# Shaping a nanobody against nucleoside diphosphate kinase

The target is nucleoside diphosphate kinase from Protostomia: MQKLQLSLAIIKPHAVKNPVALSYIRNVIKNSFIVVKTRRICLEKETAEDFYKEHIQKFFFNRLITFMTSGSIDLHIISHTNAVKLWRKMLGPTKVYKAQFEEPNCLRGMFGISDTRNVAHGSDSVTSAEREIKFFFPEFSFYDWHTHDEITYRKGPIIFNHHLFQHVRKL

The starting nanobody, numbered sequentially along its chain: QLQLVESGGGLVQAGGSLRLSCTASGSAKLNGWFRQGPGKEREFVAYINVRSGGTYYADSVKGRFTISRDNAKNTLYLQMNSLKSEDTAVYYCAAAQIIGGELESVWGKGTRVTVSS

Here is the predicted structure of the unmutated complex.
């Protein structure tokens, strides 16, 4: 089995708020990935502005910050041999109109409202995934992951902890 | 206006079976079953992707329950086999849909299932 790749999934406020959509999305994540960490937070404005700082000059920036701070988000460190591409494939096109027309069964096709309220975020590369995980999970050690923890998840045994919404080592 | 109506609940002995049905009056795409046991929060049971037919189950029911959908009748089913006392709950069908530009959850009124030992 190839080594597990990490990605960051963020379930956005409009989807976290909807119990049916959230339950579907959480089951897709649980069934397709090994979930390494889960955290629910409500972003502060300054934190959201820092995370999205590359968009500060875009006309939609203030709308994006307002949306991402409007309610709780779910953060997941997910793993799979192809985690970055697989999660983004499940999300579908970033533009919700395109997702609804071309890939109606992807998450954005099912639950997307607008280009801003587009269900979830997925890291676009391994490099971006590391940066984004460090941003939200500064306590997460990539050294420990690569040297010790990854093989434990890859070889198991592991079970899913429903209270934590993450996989844990089966003792 | 959208209405979801569940049926098929009742009293059943442990080890028995029941089939729940849910019918929508409108164009809602029925996609999920949830339940609420005595003194508990409403929890996920099963989900079906309307277009792909892919199914997802809570671990507590996997292998015992089957979700299915009849598109011609716009009806959602939950076949429940090997019932246990912990399956006692009010069962709700659900849909997520966009109403007036917002993503809304729509719930049925629920149907009671009681599993006796």
């Amino acid at each position: 089995m190839q080594k597990l790749q990490l990605s960051l999934a963020i379930i956005k406020p409009h989807a976290v708020k909807n119990p049916v959509a959230l339950s579907y999305i959480r089951n897709v994540i649980k069934n397709s990935f090994i979930v390494v960490k889960t955290r629910r937070i409500c972003l502060e404005k300054e934190t959201a502005e820092d995370f999205y700082k590359e968009h500060i000059q875009k006309f939609f920036f203030n709308r994006l910050i307002t949306f991402m701070t409007s309610g709780s988000i779910d953060l997941h460190i997910i793993s799979h041999t192809n985690a970055v591409k697989l999660w983004r494939k499940m999300l579908g096109p970033t533009k919700v109109y395109k997702a609804q027309f071309e890939e109606p069964n992807c998450l954005r096709g099912m639950f997307g409202i607008s280009d801003t309220r587009n269900v979830a975020h997925g890291s676009d590369s391994v490099t971006s995934a590391e940066r984004e995980i460090k941003f939200f999970f500064p306590e997460f050690s990539f050294y420990d992951w690569h040297t010790h923890d990854e093989i434990t998840y890859r070889k198991g045994p592991i079970i899913f902890n429903h209270h934590l919404f993450q996989h844990v080592r089966k003792l | 206006q959208l209405q979801l109506v569940e049926s098929g609940g009742g009293l059943v002995q442990a080890g028995g079976s029941l089939r729940l049905s849910c019918t929508a009056s409108g164009s809602a795409k029925l996609n999920g079953w949830f339940r609420q046991g005595p003194g508990k929060e409403r929890e996920f049971v099963a989900y079906i992707n309307v277009r792909s037919g892919g199914t997802y189950y809570a671990d507590s029911v996997k292998g015992r329950f089957t979700i299915s959908r009849d598109n011609a009748k716009n009806t959602l089913y939950l076949q429940m086999n090997s019932l246990k006392s912990e399956d006692t709950a009010v069962y709700y069908c659900a849909a997520a849909q966009i109403i007036g530009g917002e993503l809304e959850s729509v719930w049925g009124k629920g149907t009671r299932v009681t599993v006796s030992s």

All structures and binding effects here are predicted by computer rather than measured.

## Trial 1

What happens if we change binder Glu104 to Trp and Ser105 to Gln? The glutamate grazes target Asn18, and the serine hydrogen-bonds to it.

The variant ranks far worse and cannot be placed reliably, so the starting design remains the current lead. The larger side chains may crowd this spot.

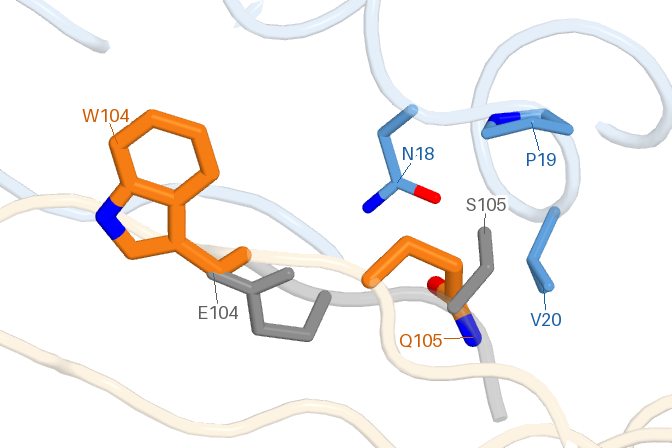
Glu104 to Trp and Ser105 to Gln, with old side chains gray, new ones orange, and target Asn18, Pro19 and Val20 blue. These views use one predicted model apiece and draw its polar contacts as dashes; the text follows the consensus of the predictions, so the two can differ.

## Trial 2

What about Asn49 to Glu with Gly54 to Arg? The asparagine brushes target Asn105 and Met110; the glycine has no lasting contact.

Predicted binding is improved, and both mutations are kept. Glu49 lies against target Tyr24 and hydrogen-bonds to it, while binder Tyr47 leaves target Met110. A carboxylate suits a tyrosine hydroxyl, which may explain the gain, though Arg54 could contribute without steady contact.

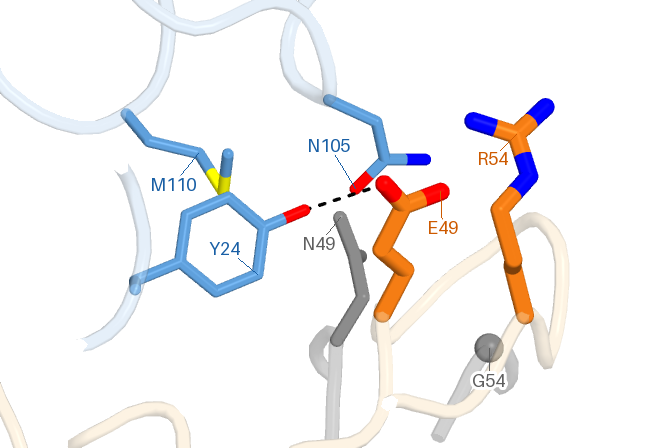
Asn49 to Glu and Gly54 to Arg, with target Tyr24, Asn105 and Met110.

## Trial 3

Binder Tyr47 rests on target Tyr24, and binder Ser105 hydrogen-bonds to target Asn18. How do Tyr47 to His and Ser105 to Leu fare?

The modelled interface deteriorates sharply, and the pair is dropped. No trustworthy binding position emerges, so contacts cannot tell us which mutation is responsible.

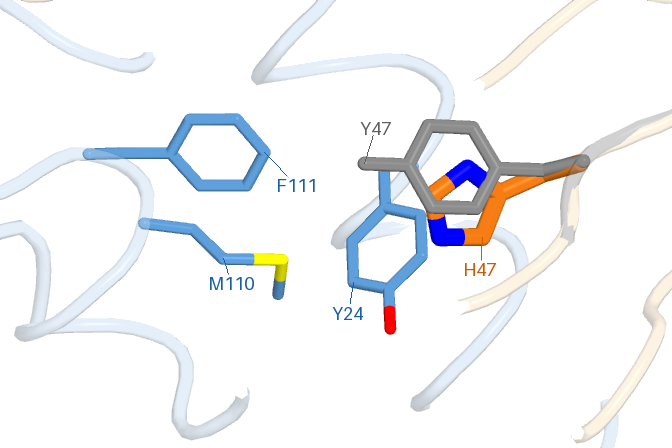
Tyr47 to His, overlaid on the earlier pose, with target Tyr24, Met110 and Phe111.

## Trial 4

What follows from Gly101 to Leu with Ser105 to Pro? The glycine's backbone hydrogen-bonds to target Arg117, and the serine to target Asn18.

Predicted binding is essentially unchanged, and the current lead stays. Leu101 keeps the backbone bond and leans on that arginine, Pro105 meets target Pro19, and binder Tyr47 regains target Met110. Added packing may offset the serine's lost bond.

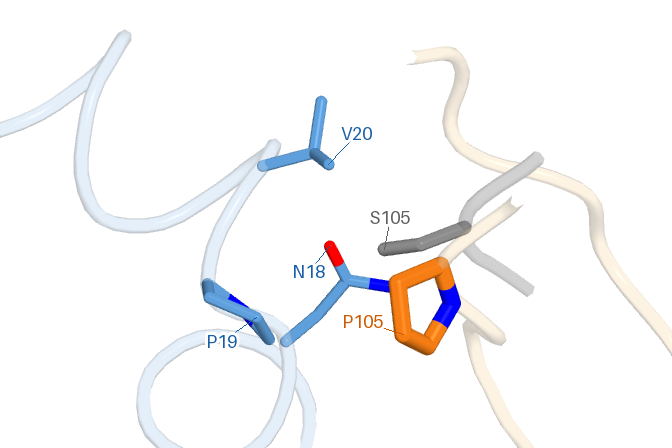
Ser105 to Pro, with target Asn18, Pro19 and Val20.

## Trial 5

Neither Leu30 nor Ile99 of the binder touches the target consistently. What do Leu30 to Val and Ile99 to Tyr do?

The design ranks better and becomes the current lead. Val30 settles against target Met110 and Phe111, while Tyr99 finds no steady partner. The compact valine plausibly suits this hydrophobic patch, although its effect is not isolated.

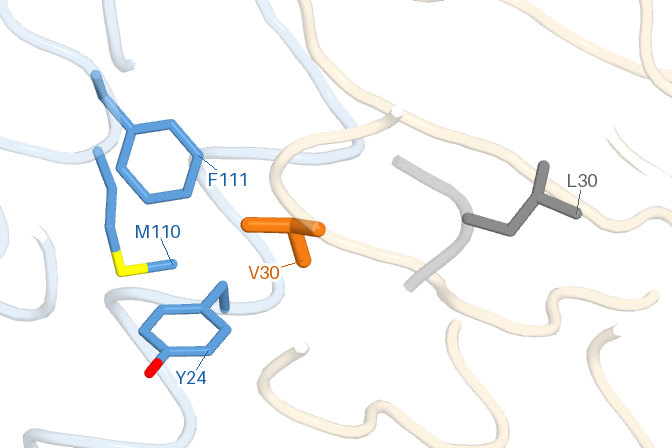
Leu30 to Val, with the old binder overlaid on the new pose, beside target Tyr24, Met110 and Phe111.

## Trial 6

What would you expect from Leu103 to Val and Ser105 to Asp? The leucine contacts target Asn18, Phe111 and Ile113; its backbone and the serine both hydrogen-bond to that asparagine.

This is expected to be a much weaker binder and is discarded. Its placement is uncertain, but valine may fall short of the hydrophobic patch, and aspartate may be costly to bury.

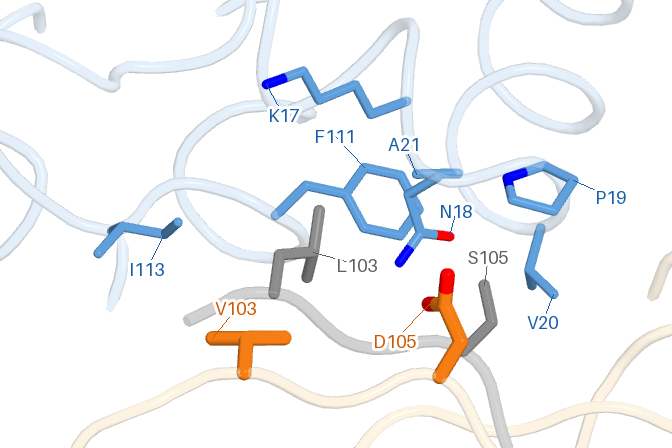
Leu103 to Val and Ser105 to Asp, overlaid on the earlier pose, with target Asn18, Val20, Phe111 and Ile113.

## Trial 7

How about Lys29 to His and Ile98 to Val? The lysine skims target Gln100, Gly109 and Met110, and the isoleucine target Gln100 and Gly112.

The variant ranks about level and is not kept. His29 has no lasting contact, and Val98 only grazes target Phe111, Gly112 and Ile113. Such light contacts probably contribute little.

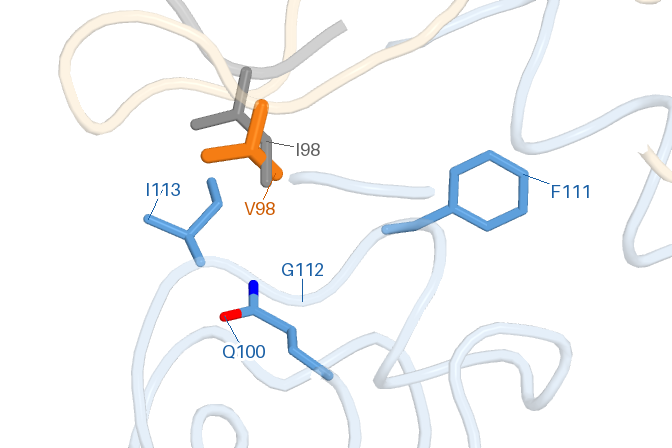
Ile98 to Val, with target Gln100, Phe111, Gly112 and Ile113.

## Trial 8

What comes of Leu103 to His with Ser105 to Trp? Both old residues hydrogen-bond to target Asn18, and the leucine also covers target Phe111 and Ile113.

Predicted binding is greatly reduced, so neither is retained. No dependable arrangement is found; a polar ring may suit the leucine's site poorly, and tryptophan may be too bulky.

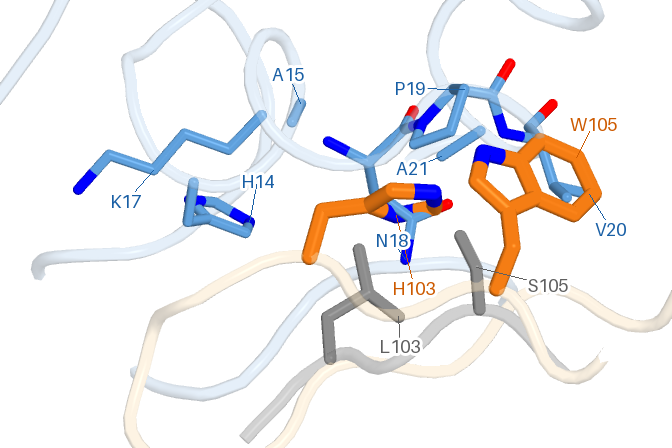
Leu103 to His and Ser105 to Trp, overlaid on the earlier pose, with target Asn18, Pro19 and Val20.

## Trial 9

Where do Asn31 to Ala and Tyr47 to Ala take us? The asparagine has no steady target partner. The tyrosine presses against target Val20 and Tyr24 and hydrogen-bonds to that valine's backbone.

The modelled interface improves, and both mutations carry forward. Ala47 merely brushes target Tyr24, but binder Ser105 now contacts target Val20 and bonds to its backbone. Removing bulk may let the binder seat better, though either alanine could be responsible.

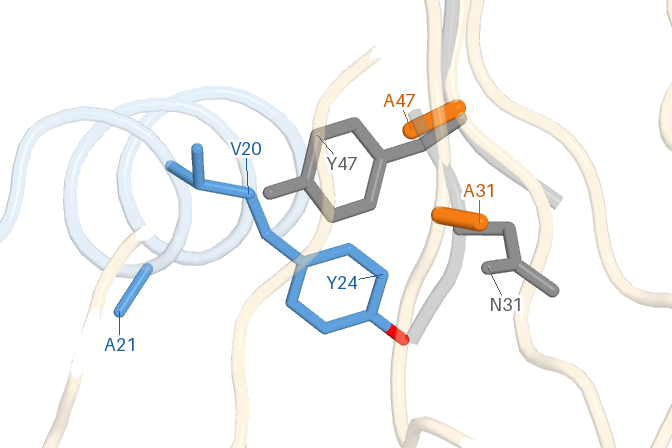
Tyr47 to Ala and Asn31 to Ala, with target Val20, Ala21 and Tyr24.

## Trial 10

And Ala47 to Trp with Gly101 to Trp? The alanine lightly touches target Tyr24, and the glycine target Ile113 and Arg117.

The pair is predicted to destabilize the complex and is dropped. Trp47 reaches target Val20 and Tyr24, and Trp101's backbone bonds to target Arg117. However, binder Phe34, Phe44 and Asp59 lose packing with target Val20, Ser23 and His162, respectively, suggesting that the added bulk shifts the binder.

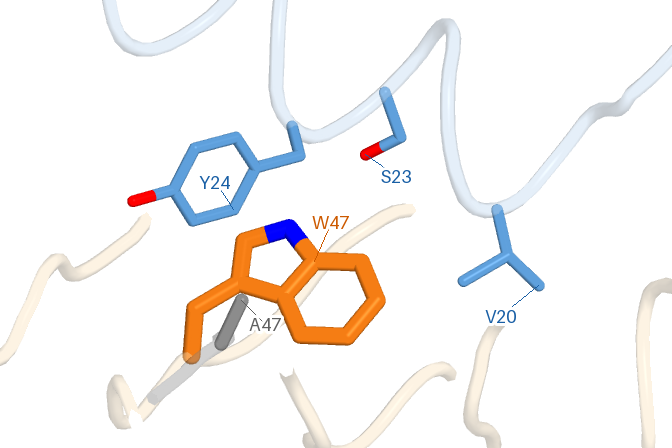
Ala47 to Trp, with target Val20, Ser23 and Tyr24.

## Trial 11

Binder Ala96 sits against target Val20, which binder Ala95 just grazes. What is the effect of Ala95 to Gly and Ala96 to Gly?

The variant ranks far worse and is set aside. Gly95 still grazes the valine, but Gly96 loses contact. Although binder Ala47 gains packing, binder Asp59, Glu104 and Trp107 lose interactions with target His162, Asn18 and Pro19, respectively. Glycines probably both remove hydrophobic surface and loosen the backbone.

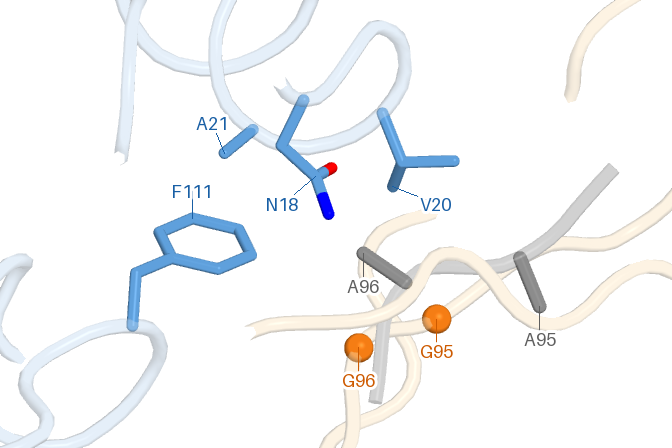
Ala95 to Gly and Ala96 to Gly, with target Asn18, Val20, Ala21 and Phe111.

## Trial 12

How does the complex respond to Tyr56 to Ser and Ala94 to Leu? The tyrosine spans Tyr24, Asn27, Val28 and Asn31 on a target helix; the alanine skims target Val20.

The modelled interface deteriorates badly, and the current lead stands. Ser56 retains only target Tyr24. Leu94 presses on target Val20, binder Phe34 shifts to target Pro19, and binder Leu103 and Ser105 lose their bonds to target Asn18. Crowding and lost helix coverage could both matter.

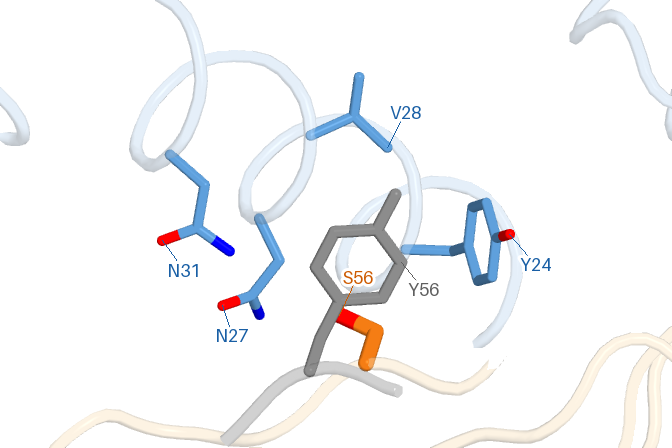
Tyr56 to Ser, with target Tyr24, Asn27, Val28 and Asn31.

## Trial 13

What if we change Ala96 to Val and Glu102 to Ile? The alanine contacts target Val20, and the glutamate forms a salt bridge with target Arg117.

Predicted binding is reduced, and neither is kept. Val96 adds contacts with target Ala21 and Phe111, while Ile102 only brushes target Ile113. The valine may fit too tightly, or the lost bridge may matter in this combination.

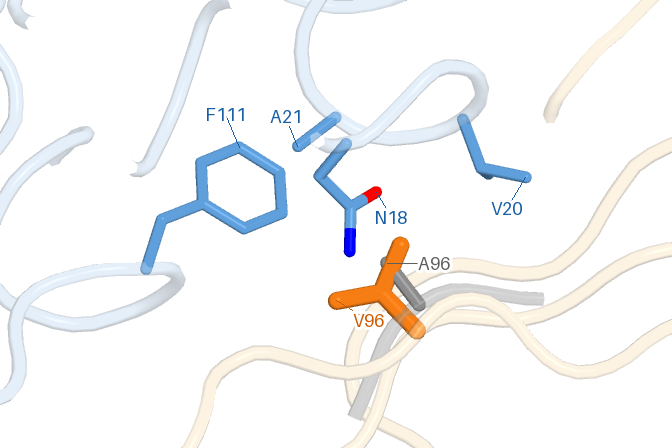
Ala96 to Val, with target Asn18, Val20, Ala21 and Phe111.

## Trial 14

Binder Glu49 bonds to target Tyr24 and touches target Met110, while binder Glu102 pairs with target Arg117. What do Glu49 to Lys and Glu102 to Val bring?

A far weaker binder is expected, so both are discarded. Lys49 still bonds to the tyrosine and adds a bond to target Asn105's backbone, but Val102 cannot form the bridge, and binder Ser105 loses packing with target Val20. The shift toward positive charge may be unfavorable.

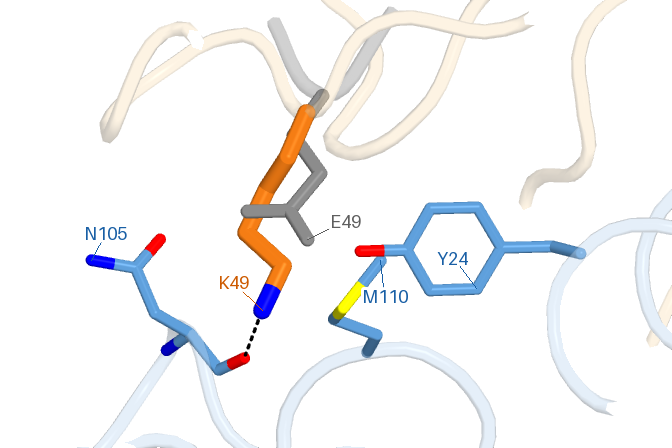
Glu49 to Lys, with target Tyr24, Asn105 and Met110.

## Trial 15

How do Ala47 to Ser and Tyr56 to Trp compare with the current lead? The alanine grazes target Tyr24; the tyrosine covers target Tyr24, Asn27, Val28 and Asn31.

They rank about the same and are not adopted. Both replacements reproduce the old contacts, so the larger ring apparently adds little.

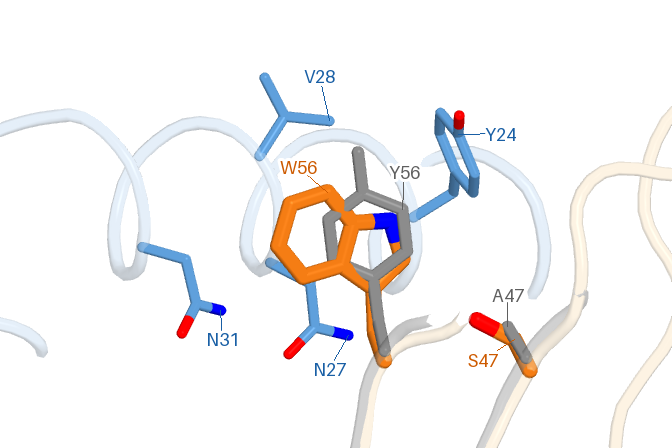
Ala47 to Ser and Tyr56 to Trp, with target Tyr24, Asn27, Val28 and Asn31.

## Trial 16

What about Tyr56 to Leu with Glu104 to Gln? The tyrosine lies along that same helix, and the glutamate's backbone bonds to target Asn18.

Predicted binding holds roughly steady, leaving the current lead in place. Leu56 keeps target Tyr24 and Asn27, perhaps coverage enough. Gln104 preserves the backbone bond, which requires no side-chain charge.

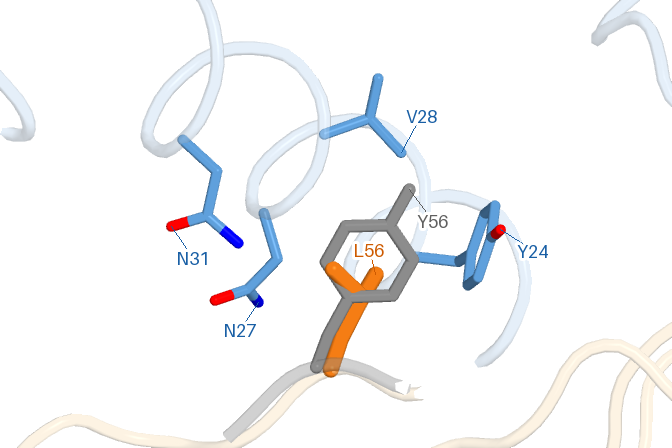
Tyr56 to Leu, with target Tyr24, Asn27, Val28 and Asn31.

## Trial 17

Binder Gln97 has no lasting target contact, while binder Glu102 bridges to target Arg117. What results from Gln97 to Arg and Glu102 to Ile?

The ranking hardly moves, and neither carries forward. Arg97 finds no partner, and Ile102 skims target Ile113. Binder Ala96 and Ile98 gain packing with target Ala21 and Phe111, respectively, possibly compensating for the bridge.

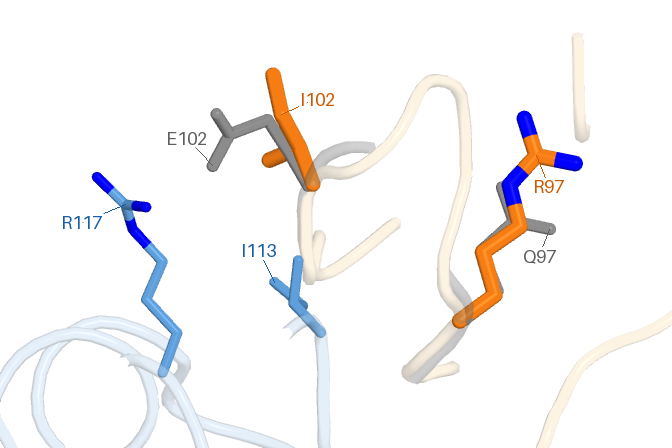
Gln97 to Arg and Glu102 to Ile, with target Ile113 and Arg117.

## Trial 18

What happens with Ile98 to Gln and Gly101 to Leu? The isoleucine brushes target Gln100, Met110 and Gly112, and the glycine target Ile113 and Arg117.

They are predicted to destabilize the complex greatly and are dropped. Gln98 meets target Ile113, and Leu101's backbone bonds to target Arg117, but binder Glu102 loses its bridge, binder Ser105 its bond to target Val20, and binder Tyr56 its contact with target Asn27. The loop may rearrange. Trial 4 tolerates Leu101, casting suspicion on glutamine, though in a different background.

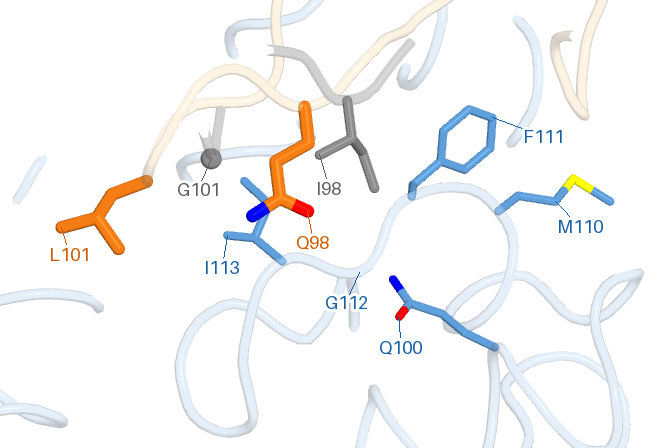
Ile98 to Gln and Gly101 to Leu, with target Gln100, Met110, Gly112 and Ile113.

## What this target wants

The best design comes from trial 9 and ranks far better than the start: QLQLVESGGGLVQAGGSLRLSCTASGSAKVAGWFRQGPGKEREFVAAIEVRSGRTYYADSVKGRFTISRDNAKNTLYLQMNSLKSEDTAVYYCAAAQIYGGELESVWGKGTRVTVSS

It carries Leu30 to Val, Asn31 to Ala, Tyr47 to Ala, Asn49 to Glu, Gly54 to Arg and Ile99 to Tyr.

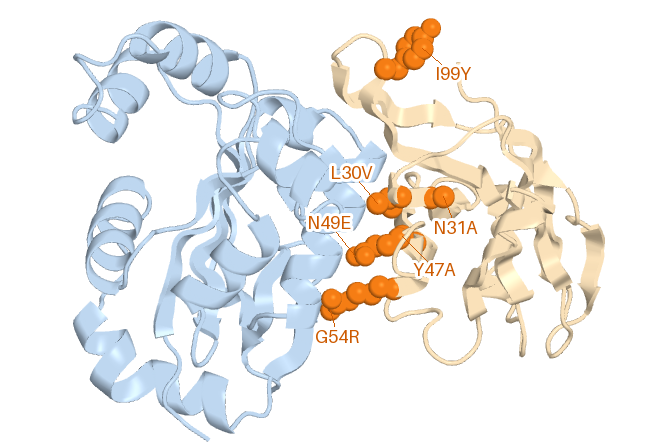
The final complex, with the target pale blue, the binder pale orange and mutated side chains as orange spheres.

The predictions favor hydrophobic cover for target Val20, supplied by binder Phe34, Ala96 and Trp107, and for target Phe111, supplied by binder Val30 and Leu103. Target Tyr24 suits glutamate at binder position 49 and a sizeable aromatic or aliphatic residue at 56. Target Asn18 takes hydrogen bonds from binder Ser105 and the backbone at 103 and 104. Binder Asp59 and Glu102 pair with target Lys30 and Arg117, although the latter bridge is sometimes dispensable.

Because the mutations come in pairs, rules for single positions remain inferences. Still, the predictions favor small residues at binder positions 47, 94, 96 and 105. They disfavor bulk there, glycines at 95 and 96 together, and replacing both Leu103 and Ser105 or both Glu49 and Glu102. A new contact is worth little if it unseats those around it.